The binder covered a surface made of two separate stretches of its target, a DUF4224 domain-containing protein from the Brucella/Ochrobactrum group. One was a loop near the amino terminus that ran into the start of a helix. The other was the face of a later helix, largely nonpolar at one end and charged at the other.

The target sequence was: MNSAPQPALIDPRELTPTERKLLREVATYKFYRRRNGWAIPGQGSKVSLRSVDNLSRKHLISDRSECLRLTGVGQMVLAVMQERERAKTERKAAQ

The starting design, a minibinder of 92 residues, was: SEEAFKIRRAVAVAILDIREKRPDIFKDKEAFERLLASLAYQDPEEGIKEFIKVLSENLDLARGLLEELKKVDKPEVKEGVKIIESILKAAS

The predicted pose of the binder on its target:
């Protein structure tokens, strides 16, 4: 039996737009550790350490390995976010 | 399994939406946070156990949630409704 408490499932609406964007990007791309942040191989763009720290403090991503990874809670928060977006699009199409 | 994940996702969306409409049934913040966390467990069997445990310990929450979830016309949510009905039947 897993006795460790699980972090709370944050409602995605409590995240900032920047946090929601980063959550989607971590699910889509592999971000590797760099000197002043995290970056996708072959791209000049970096994600700031502050942004990564914000999501890590919320237990949505892990920054303890070579690549950023979604946690289990992070995967569910993203999935809820994406399901709400899908449902909204379907309601609009039905109008 | 993917089916179990889809059910947990659908129930999580529904519970979060219901909380906005019916904050009165979610007065116990600790119970609410435990209930939502159970849906994100990596081990789905442990998540189901915690989900059942929280609602079994909080029958007013279980009754209020059942009332609202029955209004949601999604097959994945109906699977969650069955679990709550079983909890309430066992308690009666």
């Amino acid at each position: 039996m897993n006795s460790a408490p699980q972090p709370a499932l944050i409602d995605p609406r409590e995240l900032t737009p920047t946090e929601r964007k980063l959550l989607r990007e971590v699910a889509t791309y592999k971000f590797y550790r760099r000197r002043n942040g995290w970056a996708i191989p072959g791209q000049g763009s970096k994600v700031s350490l502050r942004s990564v720290d914000n999501l890590s403090r919320k237990h949505l991503i892990s920054d303890r390995s070579e690549c950023l990874r979604l946690t289990g809670v992070g995967q569910m928060v993203l999935a809820v976010m994406q399901e709400r977006e899908r449902a909204k699009t379907e309601r609009k199409a039905a109008q | 399994s993917e089916e179990a994940f889809k059910i947990r996702r659908a129930v999580a969306v529904a519970i979060l939406d219901i909380r906005e409409k019916r904050p009165d049934i979610f007065k116990d913040k600790e119970a609410f946070e435990r209930l939502l966390a159970s849906l994100a467990y990596q081990d789905p069997e442990e998540g189901i156990k915690e989900f059942i445990k929280v609602l079994s310990e909080n029958l007013d929450l279980a009754r209020g949630l059942l009332e609202e979830l029955k209004k949601v016309d999604k097959p994945e949510v109906k699977e969650g409704v069955k679990i709550i009905e079983s909890i309430l039947k066992a308690a009666s």

All structures and changes in binding described here came from computation, not experiment.

In the starting model, the binder's first helix laid Phe5, Arg9 and Val13 along target Met76, Ala79, Val80 and Glu83. Further along, binder Leu16, Asp17, Arg19 and Glu20 met a charged cluster of target Asp11, Arg13, Glu14 and Arg84. From the binder's second helix, Leu36 rested on target Leu9, and Ala40 on target Val73 and Met76. Binder loops supplied Tyr41, against target Gln6, and Lys74, paired with target Glu83.

The first design changed binder Arg9 to Thr and Ala37 to Gly, and predicted affinity rose. Thr9 kept the contact with target Ala79 but no longer reached Glu83, while Gly37, like the alanine, only grazed target Gln6, Pro7 and Leu9. Binder Arg19 also lost its salt bridge to target Glu14. These contacts did not explain the gain, and neither edit could be credited alone. Both were carried forward in the running best.

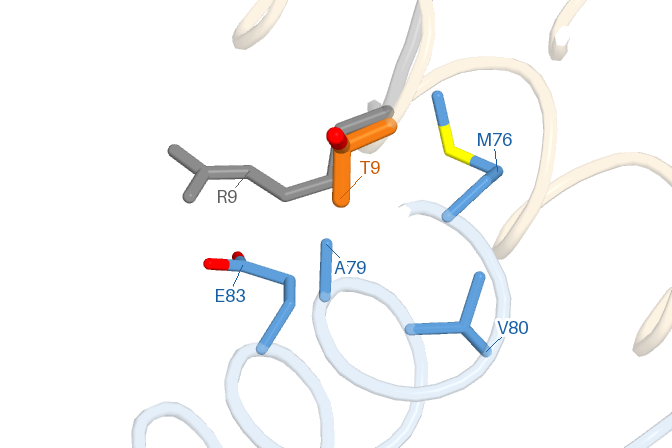
Binder Arg9 to Thr near target Met76, Ala79, Val80 and Glu83, with the old side chain gray, the new one orange and target residues blue. In every panel, a dashed line is a polar contact in that particular model; the text follows the consensus of the predictions, so the two can differ.

Changing binder Ala12 to Val together with Leu16 to Arg made the modelled interaction far weaker. In the first helix, Ala12 had lightly touched target Leu9, Met76 and Val80, and Leu16 had rested against Asp11. No reliable bound arrangement emerged. Crowding by valine, or an arginine too near target Arg13 and Arg84, could have been responsible.

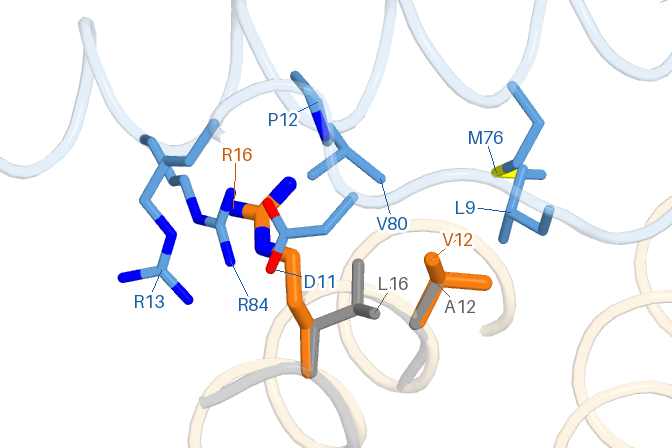
Binder Ala12 to Val and Leu16 to Arg, overlaid on the earlier pose, with target Leu9, Asp11, Arg13, Met76, Val80 and Arg84.

Binder Ala40 to Val left predicted affinity essentially unchanged. At the end of the second helix, valine lay against target Val73 and Met76 just as alanine had. Its extra nonpolar surface apparently bought nothing, and alanine was retained.

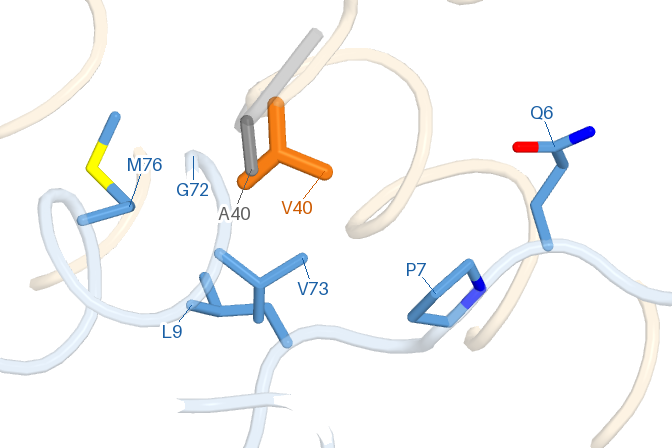
Binder Ala40 to Val with target Leu9, Gly72, Val73 and Met76.

A design combining binder Val13 to Ile with Lys74 to Arg came out behind in the prediction. Ile13 still met target Val80 and Glu83, and binder Thr9 gained contact with target Met76 and Val80. Arg74 preserved the salt bridge to target Glu83 but stood close to Arg86. That repulsion, or the added bulk at position 13, may have outweighed the new packing.

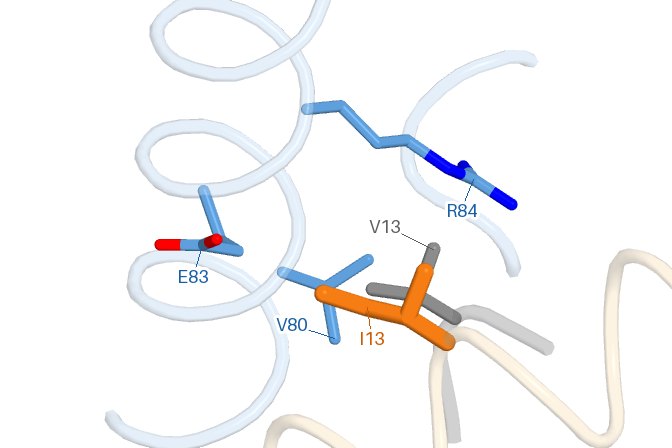
Binder Val13 to Ile with target Val80, Glu83 and Arg84.

Binder Ala40 to Leu was predicted to weaken binding greatly. Alanine had sat against target Val73 and Met76, whereas the leucine design could not be placed with confidence. Since valine had been tolerated, the likely explanation was a limited space that the longer side chain overfilled.

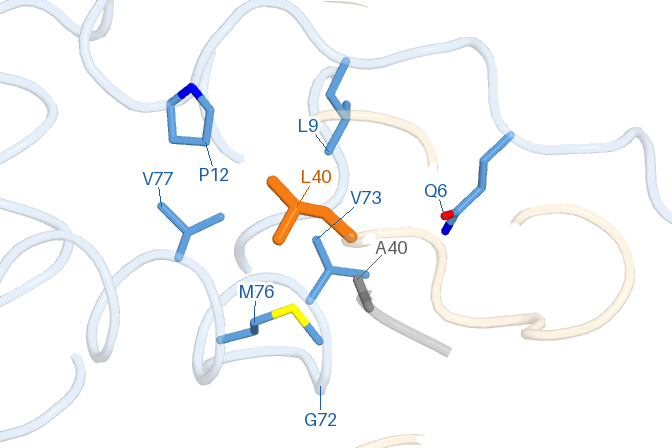
Binder Ala40 to Leu among target Leu9, Val73, Met76 and Val77.

With binder Val13 changed to Glu, predicted affinity fell sharply. Valine had covered target Val80 and part of Glu83, and the edited binder found no dependable position on the target. A carboxylate here would probably have lost its surrounding water against Val80 while being repelled by Glu83.

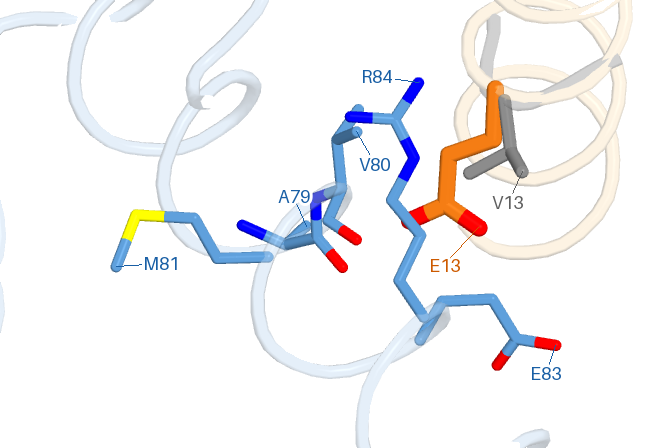
Binder Val13 to Glu, overlaid on the earlier pose, with target Val80, Glu83 and Arg84.

Binder Ala40 to Gly was computed to be favorable and entered the running best. Alanine's packing against target Val73 and Met76 gave way to glancing contact with these residues, Pro7 and Leu9. Elsewhere, binder Arg8 reached target Met76, and target Arg84 gained packing from binder Val13 and a salt bridge from Glu20. Binder Asp17 lost its salt bridge to target Arg13, and binder Glu33 left target Ala8. Removing the methyl group may have let the first helix settle more closely.

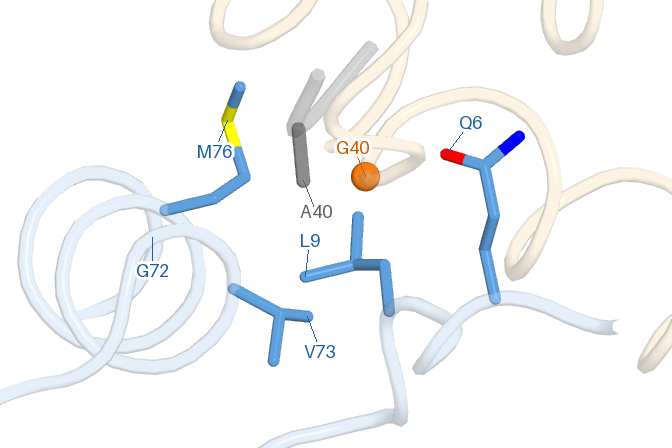
Binder Ala40 to Gly with target Leu9, Gly72, Val73 and Met76.

The design that changed binder Ala12 to Gln came out far behind in the prediction. Alanine had only brushed target Leu9 and Val80, and with glutamine the complex was not confidently modelled. So light a contact did not seem to imply spare room, at least for a long polar side chain facing nonpolar neighbors.

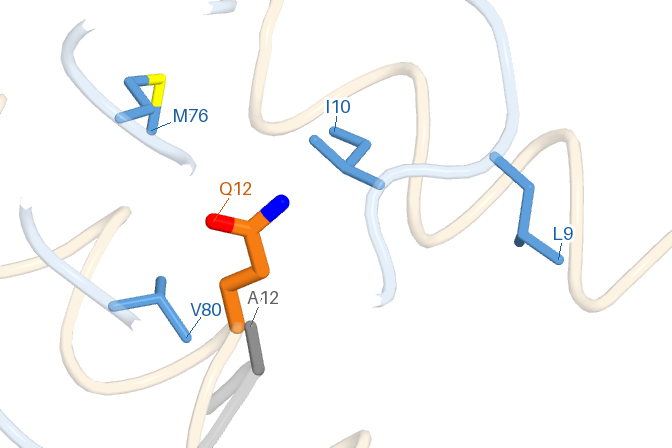
Binder Ala12 to Gln with target Leu9, Ile10, Met76 and Val80.

Binder Gly37 to Phe was computed to be strongly unfavorable. In the running best, this second-helix glycine formed a main-chain hydrogen bond with the backbone of target Leu9. The phenylalanine design had no convincing binding mode, plausibly because its ring held the two backbones apart.

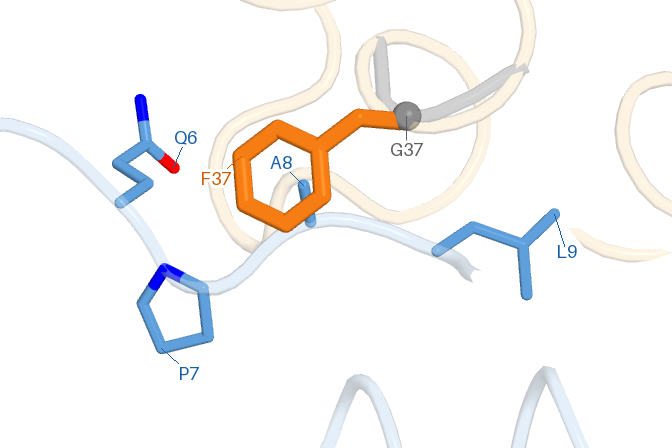
Binder Gly37 to Phe, overlaid on the earlier pose, with target Gln6, Pro7, Ala8 and Leu9.

After binder Asp17 was changed to Gln, the modelled interaction was about as strong as before. The neutral amide gave up the salt bridge to target Arg84 without finding another partner, and binder Val13 also lost contact with that arginine. The bridge thus appeared dispensable, perhaps because binder Glu20 still paired with Arg84. Aspartate was kept.

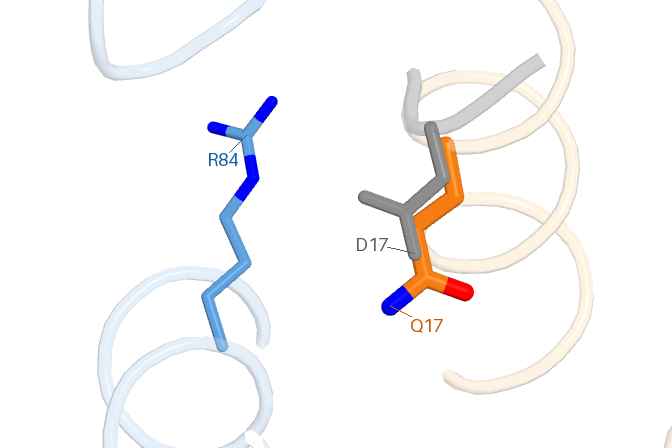
Binder Asp17 to Gln beside target Arg84.

Predicted affinity fell when binder Tyr41 was changed to Thr. From the loop after the second helix, tyrosine had lain against target Gln6 and Ala8, whereas threonine made no lasting contact. Binder Val13 and Glu20 both lost target Arg84, and Glu20 approached the like charge of target Asp11. New contacts, binder Asp17 with target Arg13 and binder Leu36 with target Ala8, apparently did not make up for the ring.

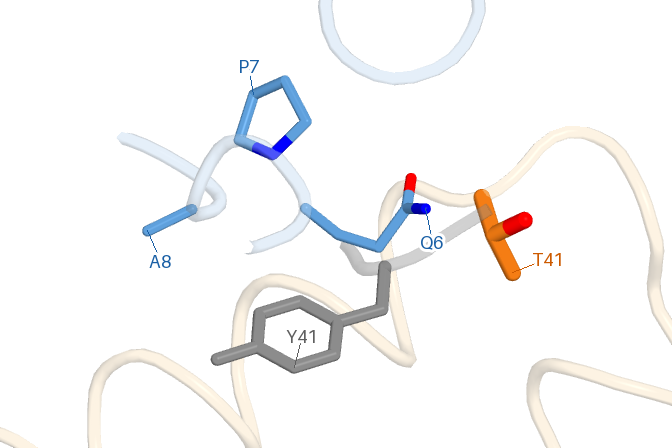
Binder Tyr41 to Thr with target Gln6, Pro7 and Ala8.

The modelled interaction became much weaker on changing binder Phe5 to Met. Near the start of the first helix, the ring had spanned target Gln75, Met76 and Ala79, of which methionine retained only Met76. The binder shifted, gaining some contacts but losing others, including those of its Glu20 with target Arg84 and its Leu36 with target Ile10. A broad, rigid ring seemed to seat this helix better than a flexible chain.

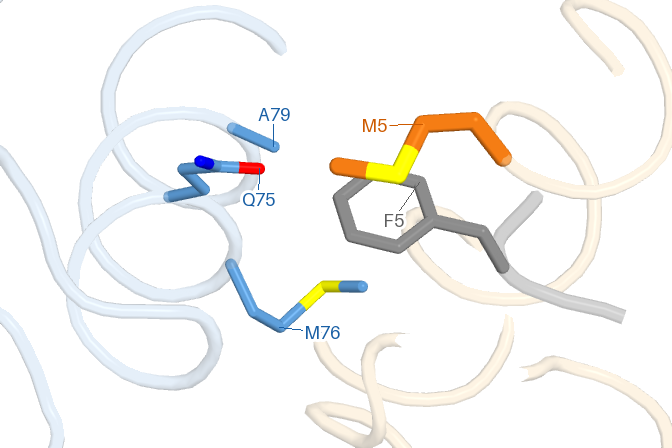
Binder Phe5 to Met with target Gln75, Met76 and Ala79.

Binder Gly47 to Arg was predicted to strengthen binding, and this design became the running best. Neither residue at this third-helix position made sustained contact with the target. Binder Gln42 gained packing against target Gly72, while binder Lys74 came near the like charge of target Arg86. The benefit was presumably indirect: arginine favors a helix more than glycine does and may have steadied the preceding loop.

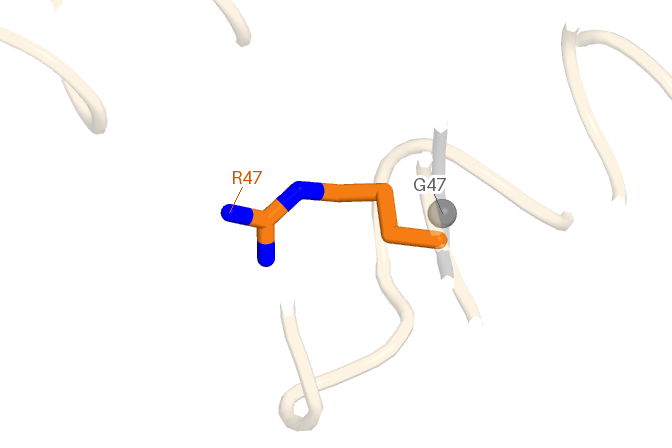
Binder Gly47 to Arg, with no target residue near enough to be drawn.

Binder Thr9 to Val, made together with Asp43 to Asn, came out level in the prediction and was not carried forward. Valine, similar in shape to threonine, kept the packing against target Ala79 and Val80. In the loop, Asn43 lost the backbone hydrogen bond that had linked Asp43 to target Gln6, and binder Lys74 drew away from target Arg86. These effects were either small or offset one another.

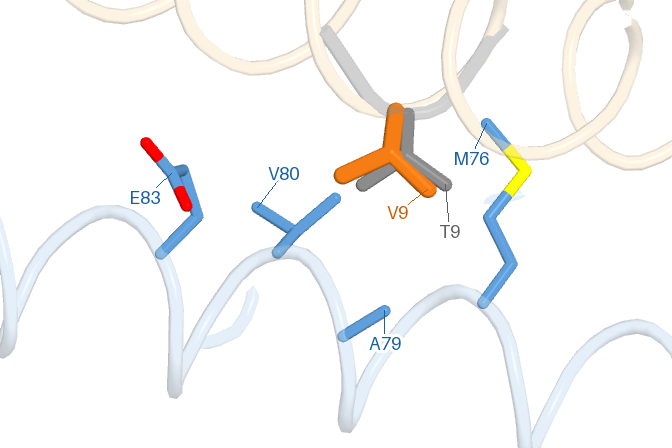
Binder Thr9 to Val with target Met76, Ala79, Val80 and Glu83.

When binder Ala12 to Gln was paired with Gln42 to Phe, predicted affinity dropped steeply. Ala12 had skimmed target Leu9 and Val80, while Gln42, in the loop, had touched target Gly72 and shared a backbone hydrogen bond with Gln6. No trustworthy complex resulted. Gln12 had already been very unfavorable alone, so the effect of Phe42 could not be judged.

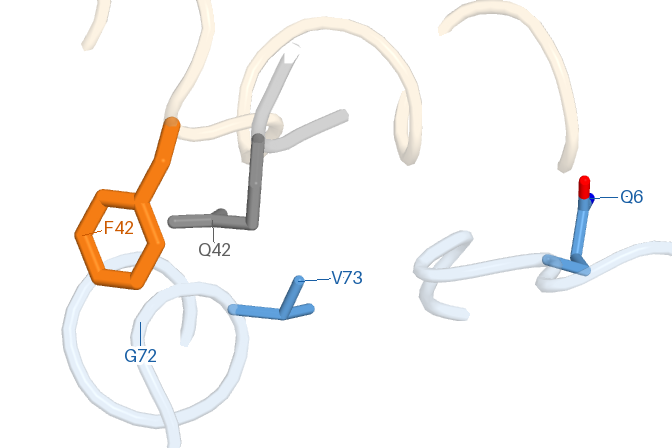
Binder Gln42 to Phe with target Gln6, Gly72 and Val73.

Binder Leu39 to Ile was computed to be neutral. In the second helix, leucine had made only marginal contact with target Leu9 and Met76. Isoleucine pressed more fully against Leu9, and binder Lys74 moved away from target Arg86, but neither change brought an evident benefit, so leucine stayed.

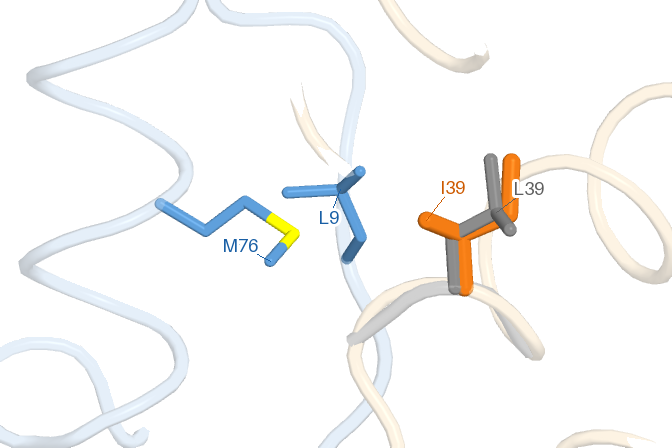
Binder Leu39 to Ile with target Leu9 and Met76.

Changing binder Glu33 to Asp made little difference to predicted affinity. Both side chains at this second-helix position placed a negative charge near target Glu14. Shortening the acid presumably left any repulsion in place, and the running best stood.

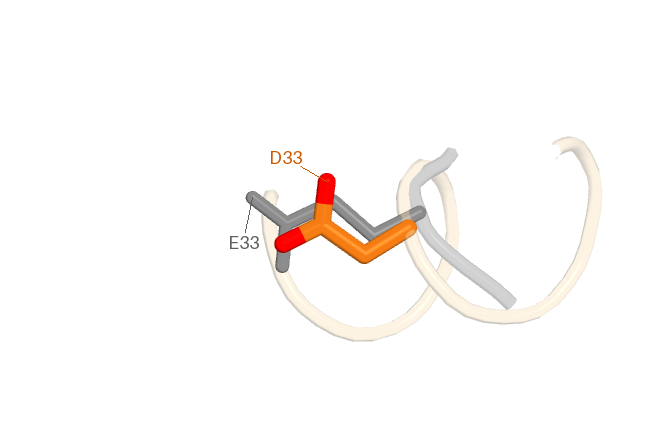
Binder Glu33 to Asp, with no target residue near enough to be drawn.

Binder Ala12 to Gln, now made alone in the design carrying Arg47, was again predicted to weaken binding severely. Alanine's slight contact with target Leu9 and Val80 gave way to an uncertain placement of the binder, supporting the inference that glutamine did not fit there.

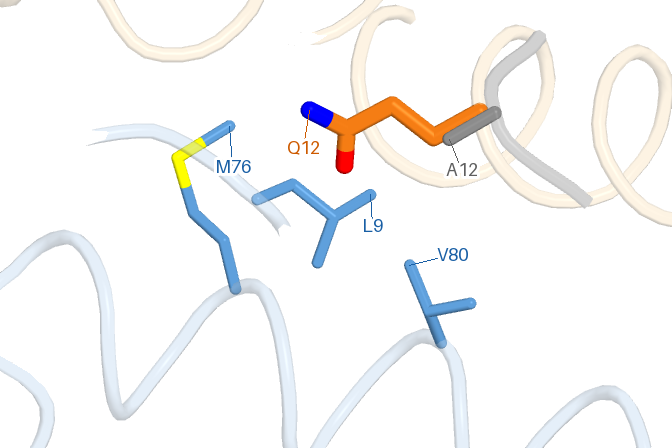
Binder Ala12 to Gln with target Leu9, Met76 and Val80.

With binder Tyr41 changed to Glu, the modelled interaction grew far weaker. Tyrosine's packing against target Gln6 and Ala8 shrank to a faint contact with Gln6. Binder Thr9 lost target Val80, and binder Val13 and Glu20 lost target Arg84. As with threonine, removing the ring seemed to loosen distant parts of the interface, and a charge beside this uncharged stretch of loop may have added to the cost.

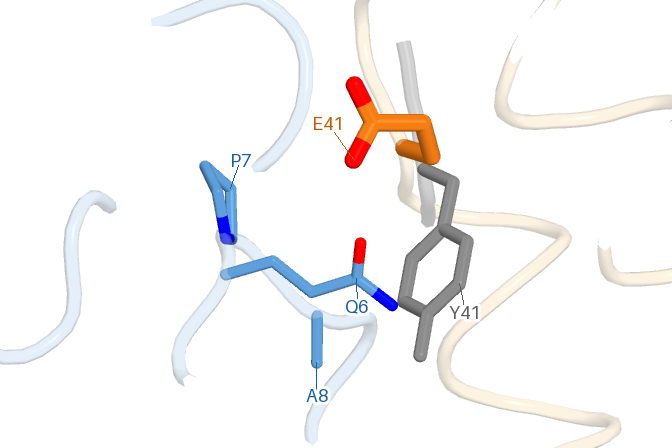
Binder Tyr41 to Glu with target Gln6, Pro7 and Ala8.

The best design overall carried Arg9 to Thr, Ala37 to Gly, Ala40 to Gly and Gly47 to Arg. It came out far ahead of the starting design in the prediction, with a confidently modelled interface.

Its sequence was: SEEAFKIRTAVAVAILDIREKRPDIFKDKEAFERLLGSLGYQDPEERIKEFIKVLSENLDLARGLLEELKKVDKPEVKEGVKIIESILKAAS

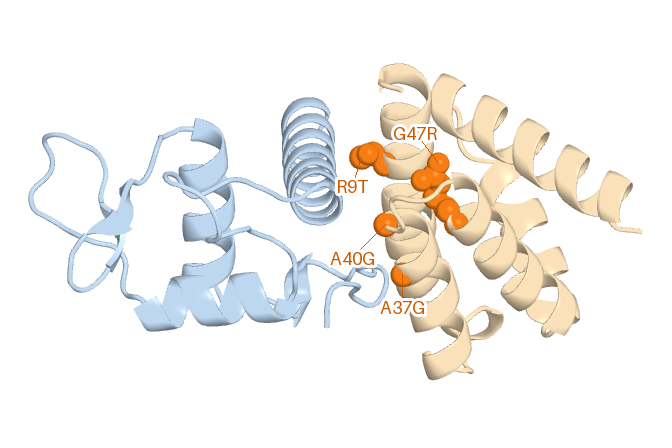
The whole final complex, with the target pale blue, the binder pale orange and the side chains that differ from the start as orange spheres.

Taken together, the predictions favored aromatic rings at two binder positions: Phe5 over target Gln75, Met76 and Ala79, and Tyr41 against target Gln6 and Ala8. Compact, uncharged side chains at binder positions 9 and 13 suited the patch around target Ala79 and Val80. Small residues were preferred where the chains came close, namely alanine at binder position 12 and glycine at 37 and 40, while arginine was preferred to glycine at 47, outside the interface.

Binder Leu36 on the target loop and Glu20 paired with target Arg13 and Arg84 also belonged to the modelled interface, although neither was edited, whereas the salt bridge from binder Asp17 mattered little. The predictions argued most strongly against large side chains at binder positions 12, 37 and 40, an acid at 13 or 41, and the loss of the ring at 5.